The target is the bacterial UPF0235 protein ENN35_05665, or possibly one domain of it: MLHITEKNGGVIFAVRVLPRSSRSEIAGLHGGALKVRITAAPVEGKANEACVACIADFLGVPKSRVEIIAGSTAKNKRLFVAGMTRTQVESRINDL

The starting binder is an antibody Fv: VH: QVQLQQSGAELVRPGTSVKISCKASGYTFTDYNIGWVKQRPGHGLEWIGDIWPLLGNTNYNEKFKGKATLTADTSSSTAYMQLSSLTSEDSAVYFCATYRGLISYWGQGTTLTVSS VL: DIQMTQSSSSFSVSLGDRTTITCKASEDIEGLLAWFQQKPGNAPRLLISGDNKLHTGVPSRFSGSGSGKDYTLSITSLQTEDVATYYCQQFHGDSYTFGGGTKLEIK

In silico complex, binder last:
Amino acid sequence: MLHITEKNGGVIFAVRVLPRSSRSEIAGLHGGALKVRITAAPVEGKANEACVACIADFLGVPKSRVEIIAGSTAKNKRLFVAGMTRTQVESRINDL
Amino acid sequence: QVQLQQSGAELVRPGTSVKISCKASGYTFTDYNIGWVKQRPGHGLEWIGDIWPLLGNTNYNEKFKGKATLTADTSSSTAYMQLSSLTSEDSAVYFCATYRGLISYWGQGTTLTVSS
Amino acid sequence: DIQMTQSSSSFSVSLGDRTTITCKASEDIEGLLAWFQQKPGNAPRLLISGDNKLHTGVPSRFSGSGSGKDYTLSITSLQTEDVATYYCQQFHGDSYTFGGGTKLEIK
């Protein structure tokens, strides 16, 4: 189950990034984090851009609303998504 | 540019109430929380609470429950903090701030003086 | 509530020197910390948030580091405009708490 914190006008949750995958996709839940596969190499800027893009697409929000707020150099990251509620994120996860 | 313009200084008597305003501009008011912070000399910065204008939900520091009431008017892009049952301990500078993810922008501060 | 402790309330540093300001959380805050600068008569100014993200217009001589409970703000090549009080703030929990502040003076 994903732990989602509502604060700062949005939601905060954990993501685990799996770089160098064959495709970009949301790969389910693992250890309280949302697994995100990306095709980009684990070069900080490119992997982070791909992670943000994948999450934004999954949640149906513009990339400008998605920000990595911790772990930008690590596979385990914390993301903030502006203008969403816990229920909205849970709904998208349930549709996987 | 993001701007938060607060109402002017207040001089009030103990036992009364005051309402401080914080007018936002330069961004979509309903997308981000407005938080309120108290600063007294020698006491640093204390978070009072915040409000998310989109849904109107609030989150308060336990120390300020019953003291502060936060509201927002989306039609005027203005947040309000009412402080009740004022005492000399409420004399402080009060700031509003908006938290756009990790980035915060602050109002100029409102000085409140509670004097008998 | 997560308590934030800045062990030094003030200290003096020579112009051009490097200095560090420390902040300790009562529990793991997972990097969810911000640093603010405040000069007398002004509102606090965000310097660094989260994963060492400099706010727009903040000079590169400012940097943040740390993890878990222990965090540090570094200022290299100290300038006269860096005279201020510096606060850490956690945003990990449901509440926000600030450190007590560290006043930086030039000797």

Binder residues carry H: for the heavy chain or L: for the light chain, and target residues have no prefix. Numbering is sequential along each chain, not by an antibody scheme.

The site combines strands and loops. On one side, Glu6 and Lys7 lead into a loop at Asn8 and Gly9, near Gly83 and Thr85. On the other, hydrophobic Ile69 lies among Glu67, Arg78 and Phe80, followed by a loop containing Ser72.

All structures and effects on binding here come from computation rather than experiment. Each trial mutates the template, meaning the best design so far, and is compared with it.

Trial 1 makes H:Leu102Ala in CDR-H3, where the leucine rests against Ile69. Predicted binding is weaker. The variant cannot be placed on the target with confidence, but alanine is probably too short to preserve this hydrophobic contact.

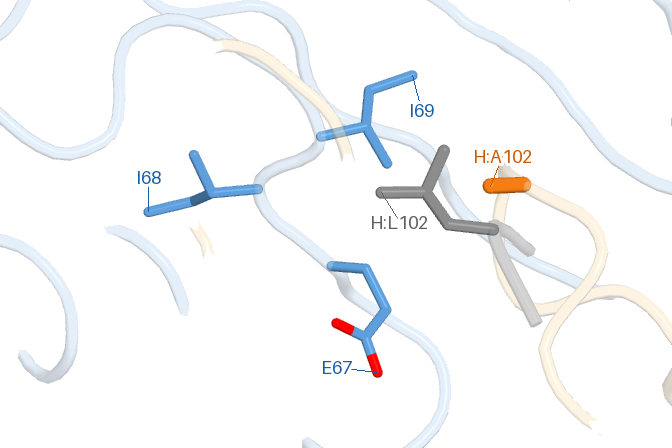
H:Leu102Ala is shown near Glu67, Ile68 and Ile69, with the old side chain gray, the new one orange and target residues blue. The close-ups each come from a single predicted structure, whose polar contacts are dashed; only those that persist from model to model count as bonds in the text.

Trial 2 tests H:Tyr99Phe, removing the hydroxyl from a CDR-H3 ring that packs against Asn8. The mutation is predicted to be harmful. No reliable pose emerges, so the idea that the hydroxyl suits the polar surroundings of Asn8 remains an inference.

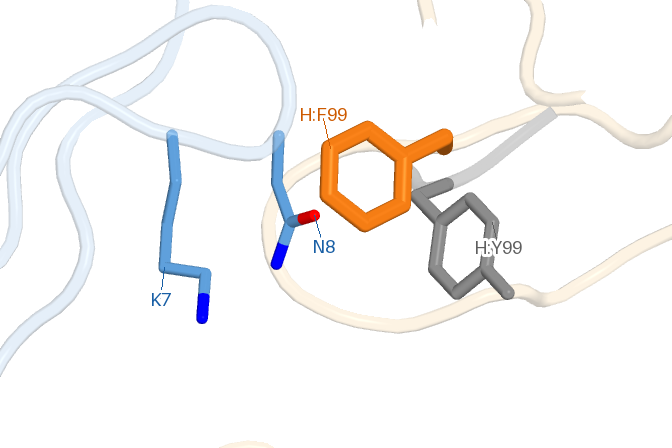
H:Tyr99Phe is overlaid on the template's pose beside Lys7 and Asn8.

Trial 3 introduces L:Phe91Asp in CDR-L3, at a residue whose backbone hydrogen-bonds to Lys7. Computed binding goes down sharply, and the binding geometry is uncertain. Although an acid near lysine sounds attractive, the aromatic ring may be needed to hold this loop in position.

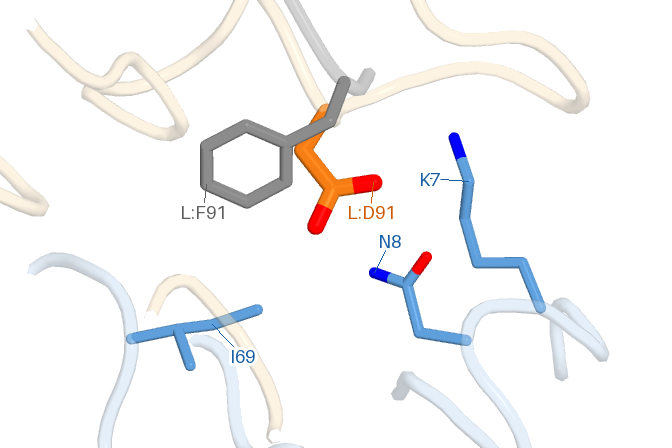
L:Phe91Asp is laid onto the template's pose with Lys7, Asn8 and Ile69.

Trial 4 returns to the tyrosine against Asn8 with H:Tyr99Asn. This is predicted to be deleterious, and gives no dependable structure. Since neither a bare ring nor a small polar group substitutes, the position may need both tyrosine's bulk and its hydroxyl.

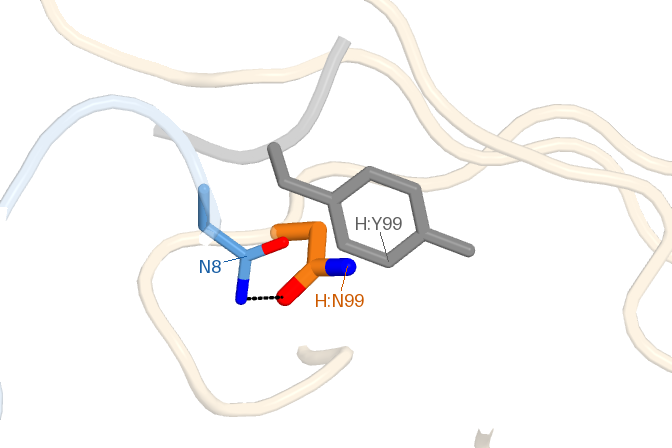
H:Tyr99Asn is shown next to Asn8.

Trial 5 makes H:Leu55Ile in CDR-H2, where leucine only grazes Thr85. Predicted binding is much stronger, and the variant becomes the template. Isoleucine packs against Thr85, while H:Trp52 gains contact with Glu6 and Gly10, and H:Asn57 hydrogen-bonds to Glu6. Moving the side-chain branch closer to the backbone seems to seat the whole loop better.

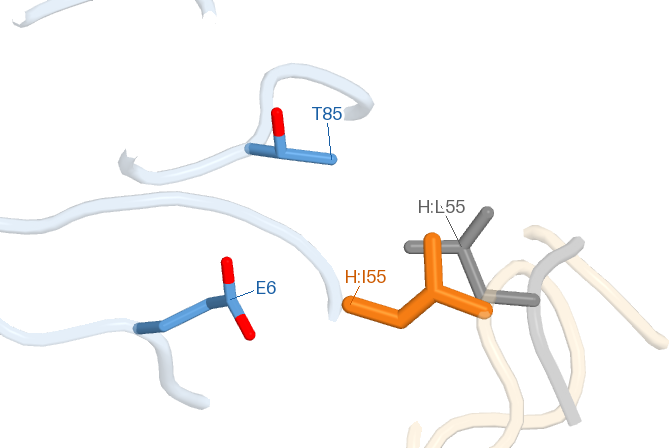
H:Leu55Ile appears with Glu6 and Thr85.

Trial 6 tests L:Asp51Tyr in CDR-L2. The aspartate pairs its backbone with that of Ile69, lies against Ala70 and hydrogen-bonds to the backbone and side chain of Ser72. The mutation is predicted to be very harmful. The model finds no trustworthy placement, plausibly because a large ring cannot fit where a short polar group engages the loop.

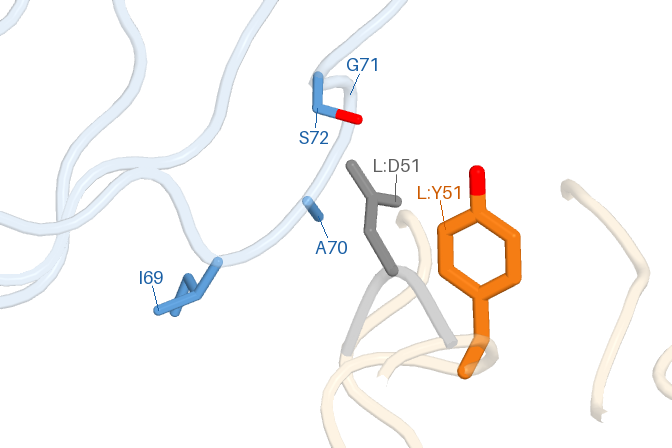
L:Asp51Tyr is superimposed on the template's pose by Ile69, Ala70, Gly71 and Ser72.

Trial 7 combines H:Asn33Asp and H:Asn57Arg. In CDR-H1, H:Asn33 touches Asn8 and hydrogen-bonds to the Gly9 backbone; in CDR-H2, H:Asn57 hydrogen-bonds to Glu6. Computed binding goes up, and both mutations enter the template. The aspartate keeps the old contacts and the arginine forms a salt bridge with Glu6, although the bridge between L:Lys53 and Glu67 is lost. The new charge pair is a plausible contributor, but neither mutation is tested alone.

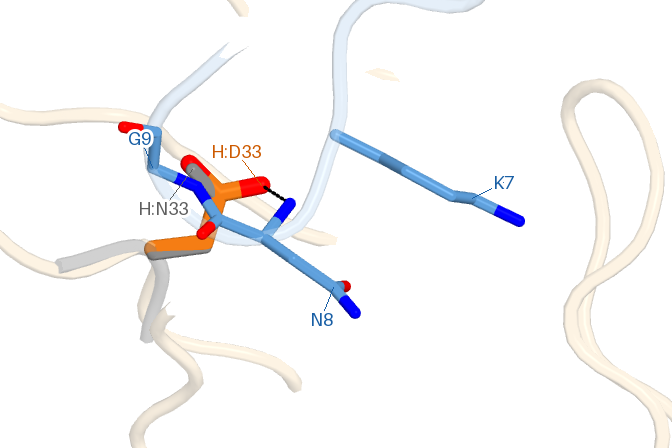
H:Asn33Asp is shown with Lys7, Asn8 and Gly9.

Trial 8 pairs H:Tyr99Arg, at the Asn8 contact, with L:His92Ser, at a CDR-L3 residue that brushes Lys7 and Arg78. Predicted binding is much weaker. Arginine still meets Asn8, and serine skims Thr5 and Arg78. Despite gains that include a salt bridge from H:Asp50 to Lys7, H:Gly101 loses its bond to the Asn8 backbone, and CDR-H2 loses packing against Gly10 and Thr85. A preference for H:Tyr99 would fit, though the serine may share the blame.

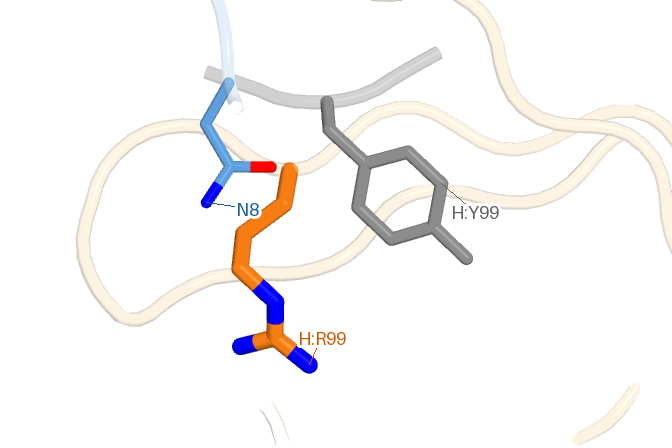
H:Tyr99Arg is drawn beside Asn8.

Trial 9 reverses a CDR-L2 charge with L:Lys53Glu. In this template the lysine makes only marginal contact with Glu67. The change is predicted to be strongly deleterious. There is no reliable pose to inspect, but repulsion between the glutamates is a likely cause. Even a faint contact can constrain which charge a position accepts.

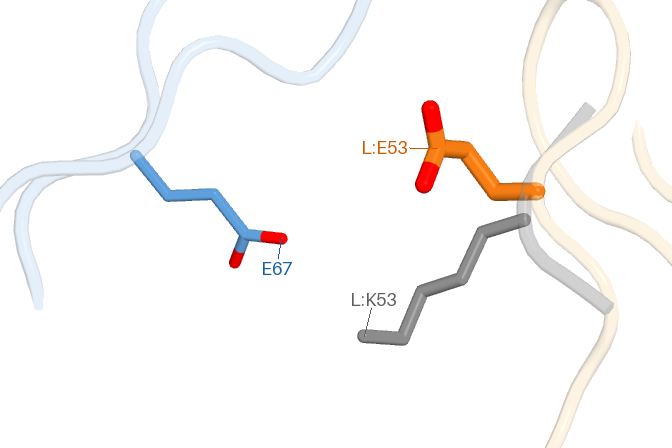
L:Lys53Glu is overlaid on the template's pose near Glu67.

Trial 10 makes H:Arg57Thr and L:His92Asp. The arginine bridges to Glu6, while the histidine lightly touches Lys7 and Arg78. Computed binding drops steeply, leaving the complex poorly defined. Threonine cannot keep the salt bridge, and aspartate may disturb CDR-L3, but their effects cannot be separated.

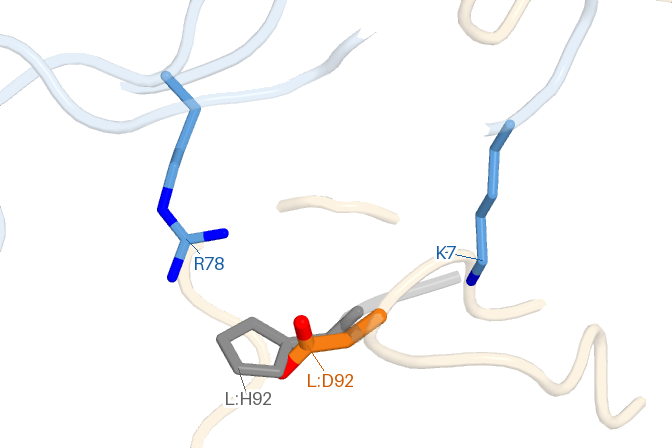
L:His92Asp appears with Lys7 and Arg78.

Trial 11 joins H:Leu54Ile with H:Gly101Phe. The CDR-H2 leucine just reaches Gly83, and the CDR-H3 glycine uses its backbone to hydrogen-bond with Asn8. Together they are predicted to be very harmful. Isoleucine finds no stable contact, while phenylalanine lies against Lys7, Ile69 and Phe80. H:Asp50 and H:Trp52 pick up Asn8, but H:Trp52 leaves Glu6 and Gly10, and H:Asp33 loses its bond to Gly9. The added ring may make its contacts at the cost of the surrounding fit.

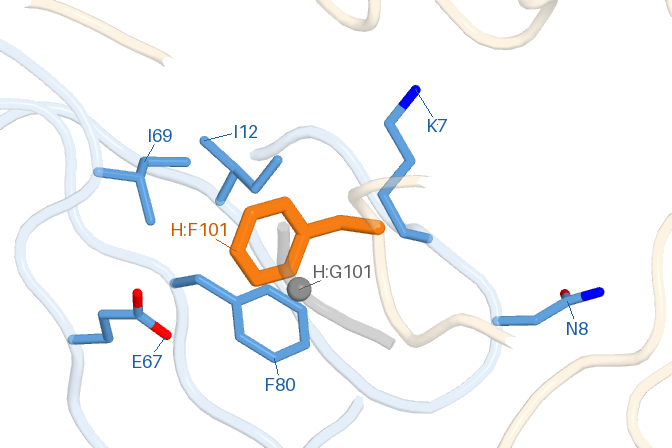
H:Gly101Phe is shown among Lys7, Asn8, Ile12, Glu67, Ile69 and Phe80.

Trial 12 changes the same Asn8-bonded glycine on its own, with H:Gly101Ala. Predicted binding is far weaker. Alanine touches Phe80 in place of the bonds to Asn8, H:Trp52 loses Gly10, and L:Asp51 loses its backbone pairing with Ile69. Taken with the phenylalanine variant, this suggests that the close backbone approach to Asn8 depends on having no side chain.

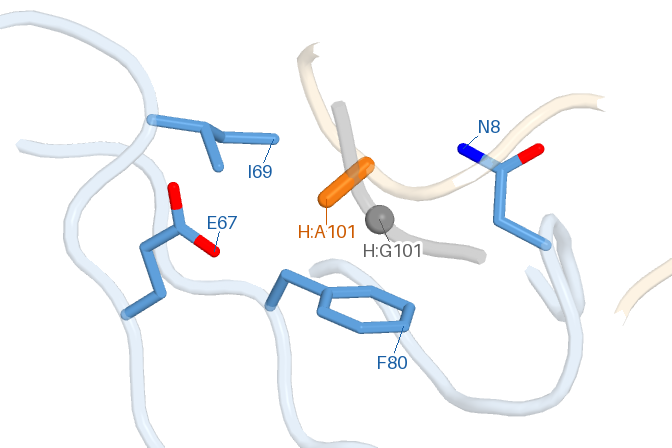
H:Gly101Ala is drawn with Asn8, Glu67, Ile69 and Phe80.

Trial 13 makes H:Tyr32Gly in CDR-H1. The tyrosine lies against Ala82 in the starting design but has no consistent target contact in the template. The mutation is predicted to be beneficial and is carried forward. Glycine only brushes Asn8 and Gly9, yet L:Lys53 regains its salt bridge with Glu67, and L:Phe91 packs against Lys7. Removing an idle ring may let both chains settle more closely.

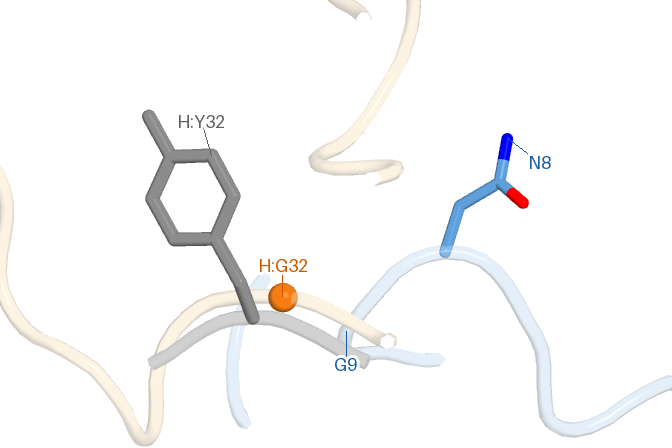
H:Tyr32Gly appears beside Asn8 and Gly9.

Trial 14 tests the neighbouring H:Asp31His. The aspartate, originally bridged to Arg65, now just grazes Asn8 and Gly9. Computed binding goes down. Histidine packs against Arg65, Ala82 and Gly83, and H:Leu102 reaches Glu67. However, H:Ile55 loses its packing with Thr85, L:Phe91 its packing with Lys7, and L:Asp51 its backbone bond with Ile69. The new contacts seem to draw the binder away from more valuable ones.

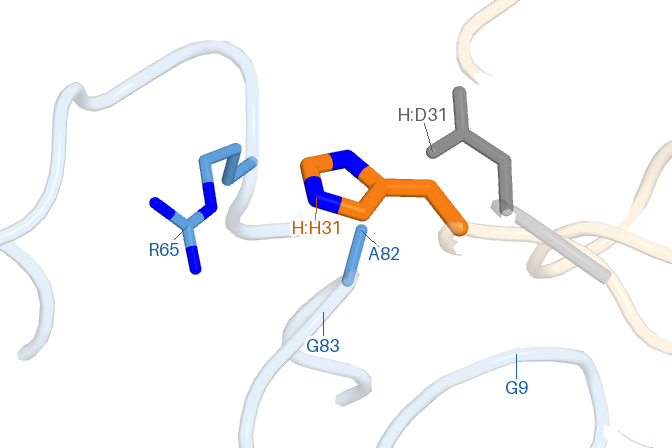
H:Asp31His is shown with Gly9, Arg65, Ala82 and Gly83.

Trial 15 combines H:Gly32Arg and L:Phe91Ile. The glycine skims Asn8 and Gly9; the phenylalanine packs against Lys7 and Ile12 and bonds to Lys7 through its backbone. The pair is predicted to be strongly deleterious. Arginine scarcely reaches Gly9, and isoleucine scarcely reaches Asn8. Lys7 trades its bonds with L:Gly93 and L:Ser95 for H:Asp50 and L:Asp94, H:Arg100 meets Phe80, and the backbone pairing with Ile69 disappears. As with L:Phe91Asp, losing the ring may unsettle CDR-L3, although restoring bulk at H:32 could also matter.

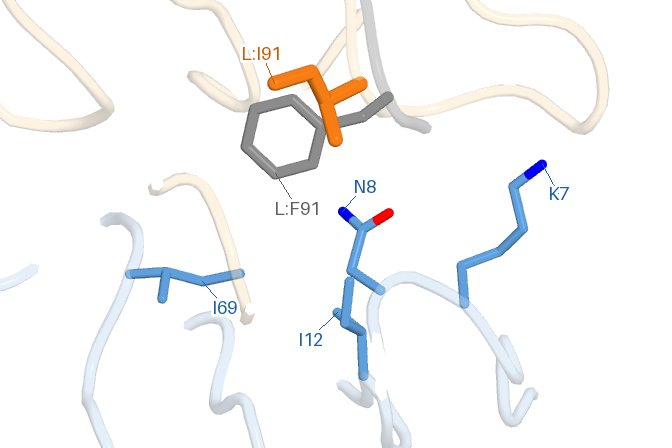
L:Phe91Ile is drawn among Lys7, Asn8, Ile12 and Ile69.

Trial 16 introduces H:Trp52Tyr and L:Leu32Glu. The tryptophan spans Glu6, Gly9, Gly10, Gly83 and Thr85, and the CDR-L1 leucine rests on Ile69 and Arg78. Predicted binding is much weaker, with no convincing pose. Tyrosine may cover the glycine-rich patch less well, and glutamate may sit badly against Ile69 despite the nearby arginine. Either or both could be responsible.

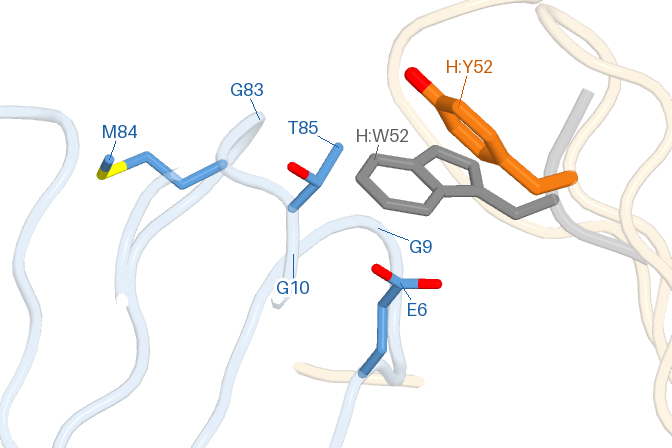
H:Trp52Tyr is laid onto the template's pose with Glu6, Gly9, Gly10, Gly83, Met84 and Thr85.

Trial 17 makes L:Asp94Gly in CDR-L3, where the aspartate has only glancing contact with Thr5 and Lys7. Computed binding falls sharply. Glycine still brushes Lys7, but the binder shifts, losing the packing of H:Ile55 with Thr85 and L:Phe91 with Ile12, along with the backbone bond from L:Asp51 to Ile69. The aspartate's own contacts do not explain so large an effect; perhaps glycine makes the loop too flexible.

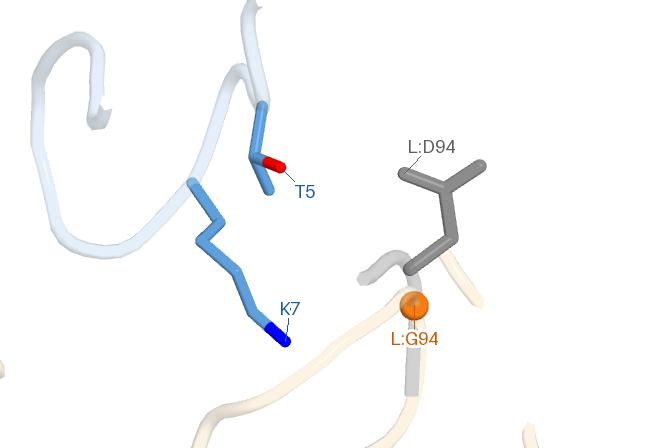
L:Asp94Gly appears near Thr5 and Lys7.

The best design overall comes from trial 13 and carries H:Tyr32Gly, H:Asn33Asp, H:Leu55Ile and H:Asn57Arg. Its predicted binding is much stronger than that of the starting design, and its interface is modelled with confidence.

Its sequence is: VH: QVQLQQSGAELVRPGTSVKISCKASGYTFTDGDIGWVKQRPGHGLEWIGDIWPLIGRTNYNEKFKGKATLTADTSSSTAYMQLSSLTSEDSAVYFCATYRGLISYWGQGTTLTVSS VL: DIQMTQSSSSFSVSLGDRTTITCKASEDIEGLLAWFQQKPGNAPRLLISGDNKLHTGVPSRFSGSGSGKDYTLSITSLQTEDVATYYCQQFHGDSYTFGGGTKLEIK

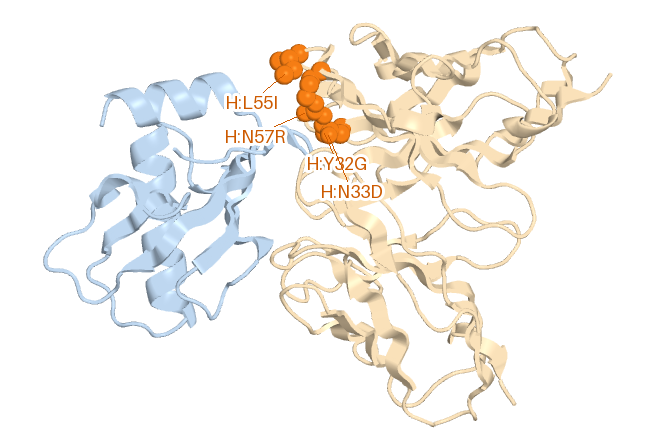
The whole final complex is shown with the target pale blue, the binder pale orange and the side chains that differ from the start as orange spheres.

Against this target, the predictions favor a binder that wraps the stretch from Glu6 to Gly10 while holding the strand at Ile69. In CDR-H2, that means a broad aromatic at H:52 over the glycine-rich patch, isoleucine at H:55 against Thr85, and arginine at H:57 facing Glu6, the last supported only together with H:Asp33. Around Asn8 they favor a short hydrogen-bonding residue at H:33, tyrosine at H:99, and glycines at H:32 and H:101. Lys7 is held by the CDR-L3 backbone and the rings of L:Phe91 and L:Tyr96, apparently with indirect help from L:Asp94.

Around Ile69, the favored design has hydrophobic leucines at H:102 and L:32, and a compact aspartate at L:51 that bonds to the strand and the Ser72 loop. Complementary charges flank this patch, with L:Lys53 facing Glu67 and L:Glu30 facing Arg78.

The predictions disfavor an acid opposite Glu67, a large ring at L:51, a side chain at H:101, shortening H:Leu102, replacing H:Tyr99 or L:Phe91, and glycine at L:94. They also disfavor new local packing when it costs the backbone hydrogen bonds to Asn8, Gly9 or Ile69.